Side chain swaps in a nanobody against a SnoaL-like protein

A phenylalanine on one of the target's helices offered the nanobody both an aromatic ring to lean on and a backbone to hydrogen-bond with. The target was a SnoaL-like domain-containing protein from Pseudomonadota. Every structure and binding outcome here was computed, and nothing was measured.

Target sequence: MPDTETSTAAEPDYDRLLRANLDRVFNERDAGKRAAALDELFVDEPVMYEPNDVVRGRAAIADVAGKLLEQFGPTFRFSPAGVAVGHHGLGTLRWEAGPDGGPVAVTGTDVAEMVGGRIARLWVLLNPPST

Starting nanobody: EVQLVESGGGLVQPGGSLTLSCAASGFTVSNAFIAWYRQAPGKKRELVAGISFEDFTYYMDSVKGRFTISRDNAKNSVYLQMNSLRAEDTAVYYCAALDFSTLSLKLYWGQGTLVTVSS

This is the structural model for those sequences.
Amino acid sequence: MPDTETSTAAEPDYDRLLRANLDRVFNERDAGKRAAALDELFVDEPVMYEPNDVVRGRAAIADVAGKLLEQFGPTFRFSPAGVAVGHHGLGTLRWEAGPDGGPVAVTGTDVAEMVGGRIARLWVLLNPPST
Amino acid sequence: EVQLVESGGGLVQPGGSLTLSCAASGFTVSNAFIAWYRQAPGKKRELVAGISFEDFTYYMDSVKGRFTISRDNAKNSVYLQMNSLRAEDTAVYYCAALDFSTLSLKLYWGQGTLVTVSS
Repeated sequence: MPDTETSTAAEPDYDRLLRANLDRVFNERDAGKRAAALDELFVDEPVMYEPNDVVRGRAAIADVAGKLLEQFGPTFRFSPAGVAVGHHGLGTLRWEAGPDGGPVAVTGTDVAEMVGGRIARLWVLLNPPST
Repeated sequence: EVQLVESGGGLVQPGGSLTLSCAASGFTVSNAFIAWYRQAPGKKRELVAGISFEDFTYYMDSVKGRFTISRDNAKNSVYLQMNSLRAEDTAVYYCAALDFSTLSLKLYWGQGTLVTVSS
């Protein structure tokens, strides 16, 4: 018997999508693989909101991700901090980042609006360290 | 305005030691991730050592046991003690900070200080 129904097919797998964004876009150092992942995971004209910038389009997001990884060096990685949750097309995933095997340098939360099972808008929210 | 000023570079023989200093202004090192990067001629910049705001440390494999990063919050400074230096450690060393007061993933960079390991 089929395990999916129309309402299940309309609700995206938030954890799969948001983890894939971290691993296949923001951790991916090969520009071709990163571009292919954006084509799969994002809508045609996505928007990424950062605290001090608005990044429009798959190519611009790929460029930001590539420059970020280049800035931090080859050991820097983003990792999920728990499971993504969402409903009604809005998903969230907490994450940590830093040198692989080293300390957490920064933490944040990705908040994403999904349309047709793909990321349409992505808010990147950074967490300040506790004082 | 955020500033990082490195000092302590110079010419040293293999097996020697240097202490690099990074004086910060415009932010508090106790609330930042601070790291030392290096760049040799014709090579990409690489992360050498880092220290979190909780004083957890990171070192690249080739410098483990030889280099020590430390932070002095009272002097708003970070140090890299470099021992048992080798020719392959020759590079411009940069202090960099991820300052969370801006809530952005932008690294702030110092001007760099040259370390030359040569006989």

Residues are numbered sequentially along each chain, not by an antibody scheme. That phenylalanine, target Phe72, met the binder's framework residue Tyr37, along with Leu98 and Leu107 of CDR3, the third binding loop. Each round made swaps in the best design so far, called the reference, and was compared with it.

Round 1 gave the binder Y58F+L105G, and it was predicted to bind far worse. In CDR2, Tyr58 had hydrogen-bonded to target Thr75, while Leu105 in CDR3 had nestled among target Leu68, Phe78, Trp95, Val106 and Leu126. The variant had no reliable placement on the target. Losing either the hydroxyl or the leucine side chain could have been responsible.

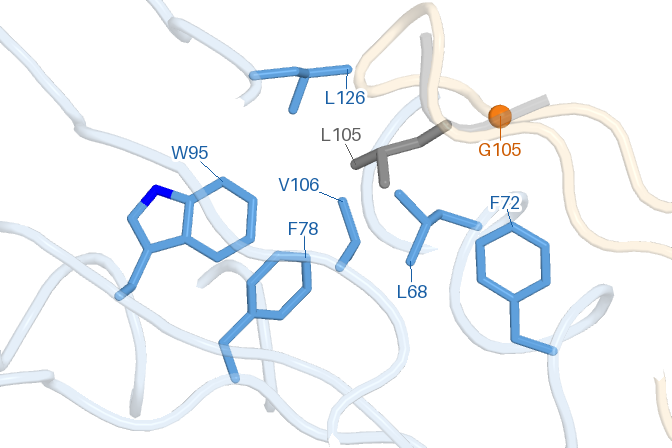
L105G, with the old side chain in gray, the new residue in orange, and target residues including Leu68, Phe78 and Trp95 in blue. Here and below, any dashes link polar atoms that lie close in one sampled model; the text goes by what most predictions agree on, which may be fewer bonds.

The T102H+L105I variant was one to drop, with much weaker predicted binding and no dependable pose. Binder Thr102 had only grazed target Asn52. Isoleucine is as greasy as leucine but branches nearer the backbone, which may have spoiled the fit at binder position 105, though the larger histidine could also have interfered.

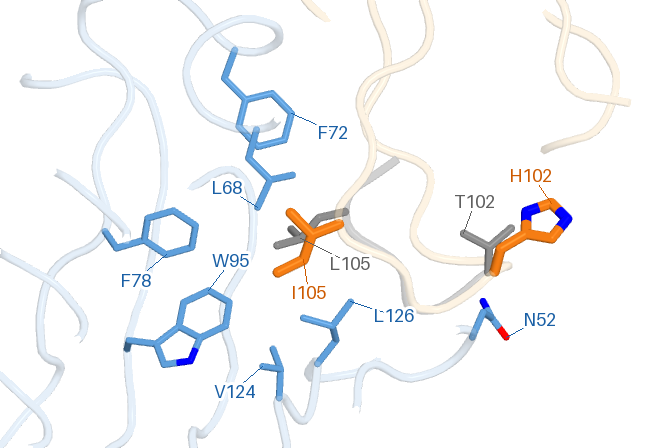
T102H+L105I near target Asn52, Leu68, Trp95 and Leu126.

Next came F33Y+L107K. Predicted call: sharply reduced binding. Phe33 in CDR1 had rested on target Ala105, and binder Leu107 had lain against target Gln71 and Phe72, its backbone hydrogen-bonded to Gln71. Both swaps added polarity to largely nonpolar contacts, a possible reason why no convincing complex emerged.

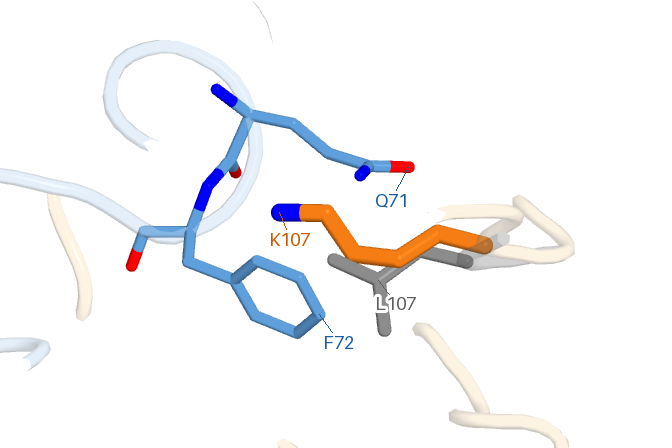
L107K beside target Gln71 and Phe72, with the variant laid onto the reference's pose.

Given F33Y+Y58M, the binder was expected to bind far worse. Besides its hydrogen bond, binder Tyr58 had spread its ring over target Pro99, Gly102 and Pro103. Flexible methionine offers neither ring nor hydroxyl, but with an uncertain pose and a second swap, the cause stayed open.

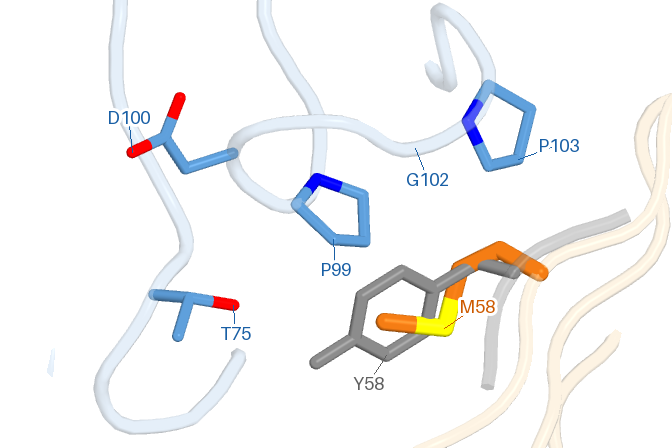
Y58M among target Thr75, Pro99, Gly102 and Pro103.

The F33L+L105F variant was a drop, modelled as binding worse. The binder shifted: Leu33 met target Phe76 instead of Ala105, and Phe105 traded target Phe78 and Val106 for Phe72 and Val124. Binder Tyr37 moved its hydrogen bond from the backbone of target Phe72 to that of Gln71. The bulkier ring at 105 may have forced this rearrangement, though neither swap was isolated.

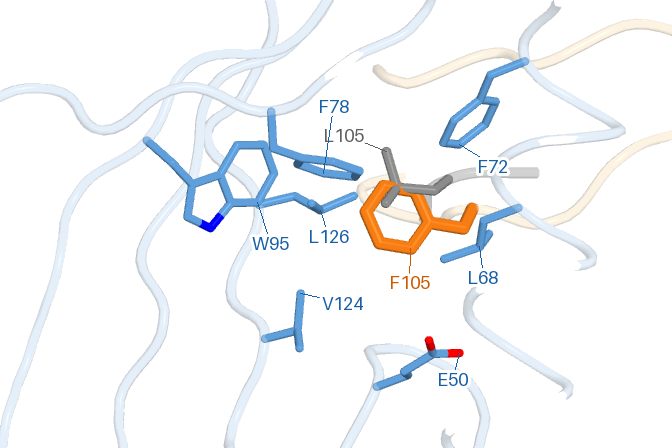
L105F among target Leu68, Phe72, Trp95, Val124 and Leu126.

Round 6 looked at Y58T alone, and the prediction was a large loss of binding. No trustworthy pose remained. Threonine keeps a hydroxyl but lacks tyrosine's reach and flat face, which suggested that the target surface around Pro99 and Pro103 called for more than a polar group. Aromatic rings often stack well on proline.

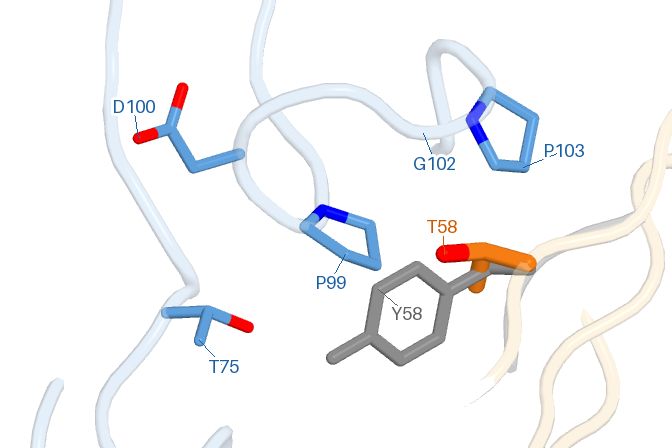
Y58T near target Thr75, Pro99 and Pro103.

With L107F, the binder was predicted to bind far worse. It could no longer be placed with confidence. Since phenylalanine is also hydrophobic, the space beside target Gln71 and Phe72 probably depended on leucine's size and shape as well as its greasiness.

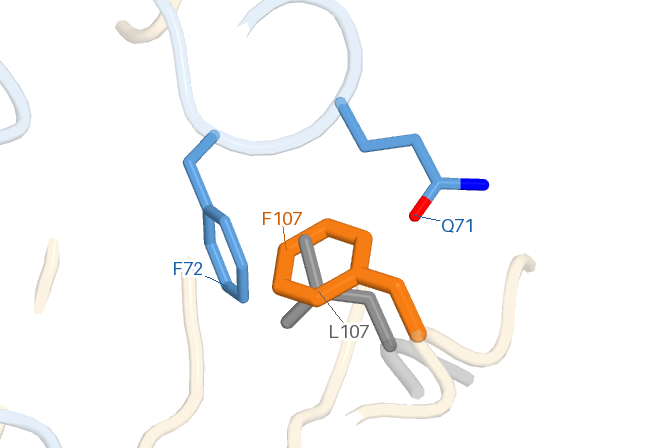
L107F beside target Gln71 and Phe72.

The L105F+L107Q variant was discarded, with far poorer computed binding. One CDR3 leucine became a bulky ring where it had met target Leu68 and Trp95, and the other became a polar amide where it had met target Phe72. The pose was too uncertain to separate their effects.

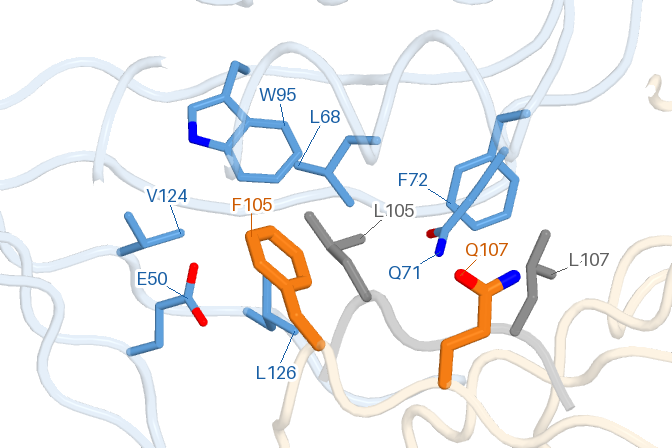
L105F+L107Q near target Leu68, Gln71, Phe72 and Trp95.

Round 9 tried T57L. Predicted call: about the same binding. Both threonine and leucine at this CDR2 position merely brushed target Pro103, so the added hydrophobic surface presumably had little to cover. The starting design remained the reference.

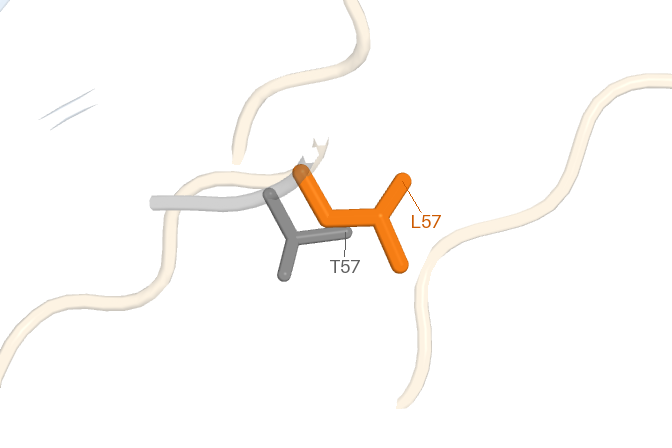
T57L, with no target residue near enough to be drawn.

Once given F56G, the binder was expected to bind far better, and it became the reference. Phe56 in CDR2 had pressed on target Pro103, whereas glycine hardly reached it, so the contacts did not explain the gain. Glycine allows backbone angles that other residues resist, and it may have relaxed the loop or removed an awkwardly placed ring.

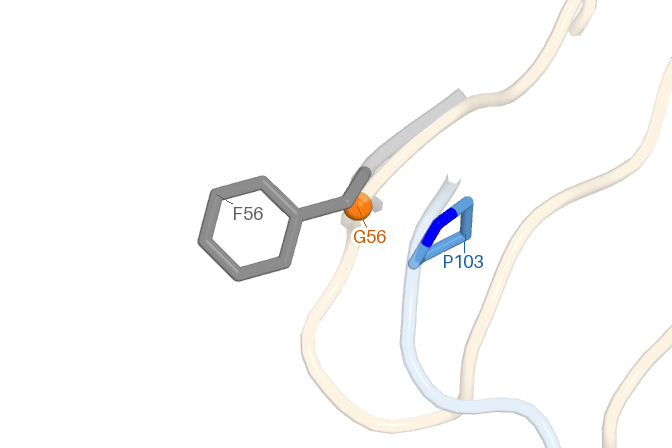
F56G beside target Pro103.

The I34M+F100L variant was a keeper, predicted to bind better, and both swaps were carried forward. In CDR3, Leu100 kept the phenylalanine's contacts with target Val106 and Pro129, while binder Leu103 picked up target Leu126. Binder residue 34 made no consistent target contact before or after. A trimmer side chain at 100, better internal packing at 34, or both might have helped.

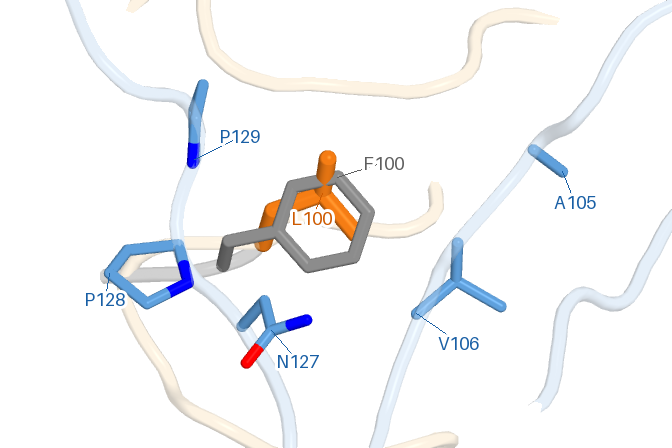
F100L near target Val106, Pro128 and Pro129.

Then came L98F+L107K, and the predicted call was greatly reduced binding. Binder Leu98 had bridged target Phe72 and Val106, and binder Leu107 had also leaned on Phe72. Extra bulk and a charge around that ring could each explain why the model found no settled pose.

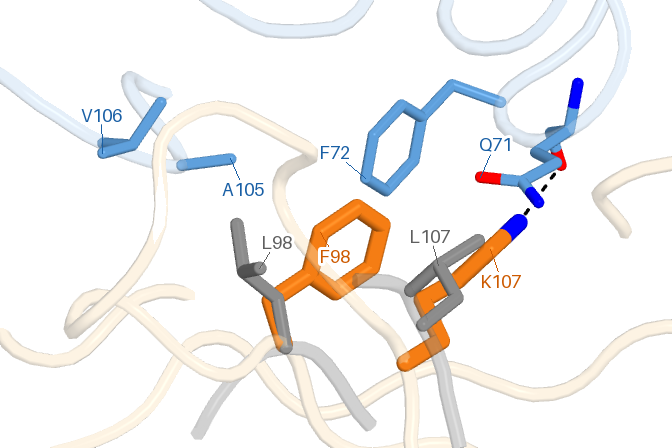
L98F+L107K near target Gln71, Phe72 and Val106.

When the binder received F33V, it was predicted to bind far worse. In this reference its Phe33 covered target Pro99 and Ala105, but valine reached only Ala105. Binder Leu47 also lost target Pro99, binder Tyr58 lost target Gly102, and binder Tyr37 switched its hydrogen bond to the backbone of target Gln71. The ring seemed to help seat its neighbors.

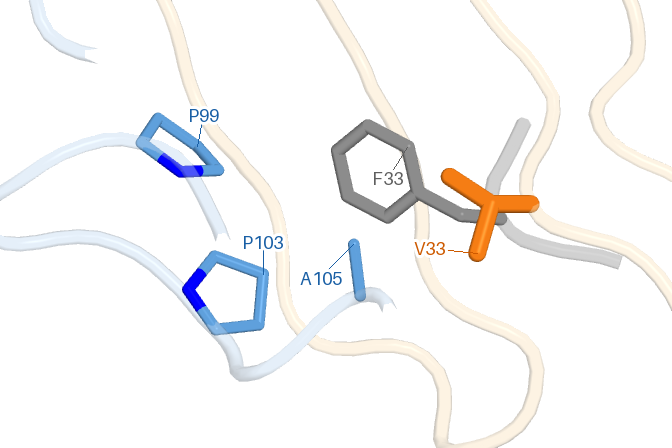
F33V near target Pro99, Pro103 and Ala105.

The F53T+K106E variant was one to keep, with better modelled binding, and became the reference. In CDR2, Thr53 gave up the phenylalanine's contact with target Pro129. In CDR3, Glu106 only skimmed target Gln71, as lysine had. These contacts did not account for the improvement, and neither swap could be credited alone.

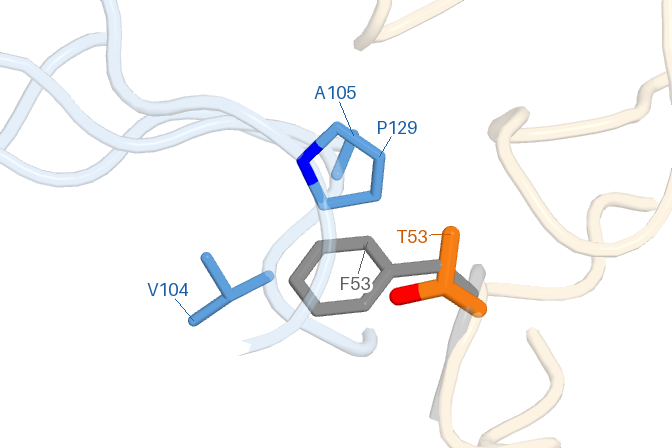
F53T near target Val104, Ala105 and Pro129.

Round 15 looked at L107N. Predicted call: much weaker binding. Asparagine lost both the packing against target Gln71 and Phe72 and the backbone hydrogen bond to Gln71. Binder Leu103 and Leu105 also let go of target Pro128 and Leu68, respectively. The leucine side chain had probably held this stretch of CDR3 in place, backbone included.

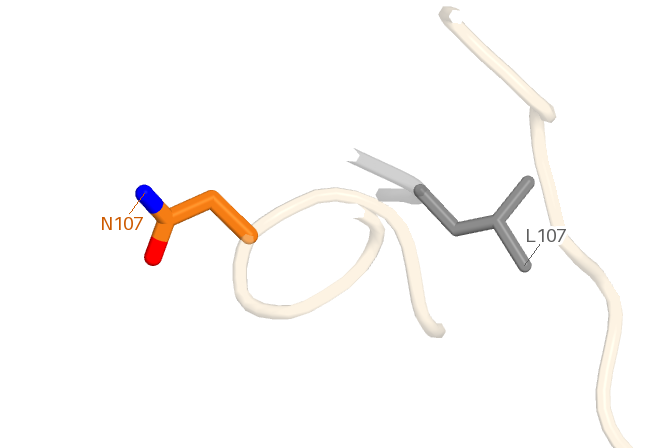
L107N, with the old binder laid onto the new pose and no target residue close enough to draw.

Given S104R+E106P, the binder was expected to bind far worse. Its Arg104 settled against target Asn52, which serine had only grazed, and its Pro106 stayed marginal to target Gln71. Between them, however, binder Leu105 lost target Phe78 and Val106, plus the backbone hydrogen bond it now made to Gln71 in the reference. Proline's rigidity or arginine's bulk may have distorted the loop.

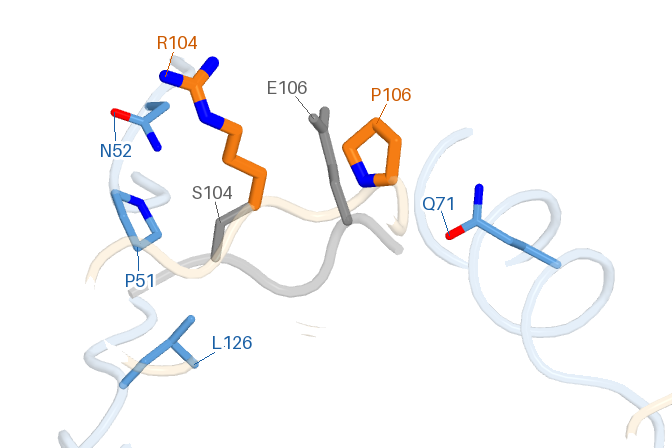
S104R+E106P near target Pro51, Asn52, Gln71 and Leu126.

The T57M+L107N variant was a drop, computed to bind far worse. Binder Met57 scarcely touched target Pro103, binder Asn107 again had no lasting contact, and the pose shifted. Since L107N alone had carried a large penalty, it was the likelier cause.

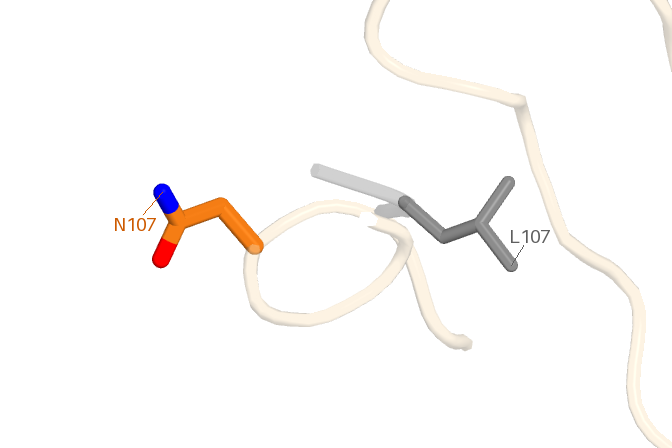
L107N in the double variant, with the old binder laid onto the new pose and no target residue within drawing range.

The best design overall came from round 14 and carried I34M+F53T+F56G+F100L+K106E. It was predicted to bind far better than the start, with a confidently modelled interface.

Final nanobody: EVQLVESGGGLVQPGGSLTLSCAASGFTVSNAFMAWYRQAPGKKRELVAGISTEDGTYYMDSVKGRFTISRDNAKNSVYLQMNSLRAEDTAVYYCAALDLSTLSLELYWGQGTLVTVSS

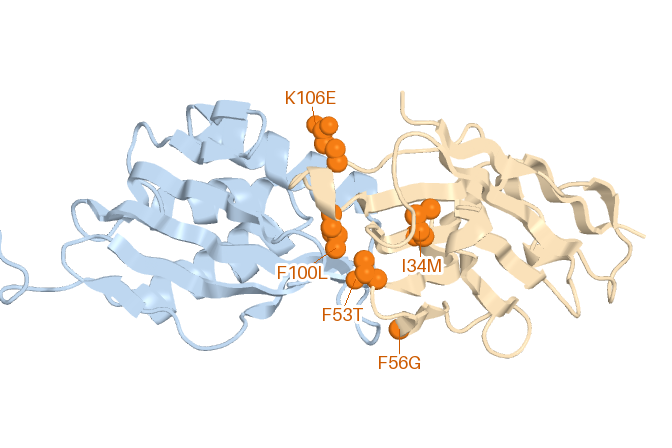
The whole final complex, with the target pale blue, the binder pale orange, and side chains that differ from the start as orange spheres.

For this target, the predictions favored a leucine-rich CDR3: Leu98 and Leu107 against target Phe72, Leu100 on target Val106 and Pro129, Leu103 on target Pro128, and Leu105 among target Leu68, Phe78, Val106 and Leu126. Backbone hydrogen bonds from binder positions 105 and 107 tied the loop to target Gln71. Binder aromatics carried much of the rest, with Phe33 over target Pro99 and Ala105, Tyr58 over target Pro99 and Gly102, and Tyr37, never varied, at target Phe72.

Single swaps gave the clearest support for the binder's Phe33, Tyr58, Leu107 and Gly56, while the case for Leu105 rested on paired swaps. Position 57 tolerated leucine, and Met34, Thr53, Leu100 and Glu106 were favored in the pairs they arrived in. The predictions argued against shrinking the rings at 33 or 58, putting a polar or aromatic side chain at 107, or disturbing the loop around 105. They favored close-fitting hydrophobic side chains at those central positions, and glycine over a bulky ring at 56.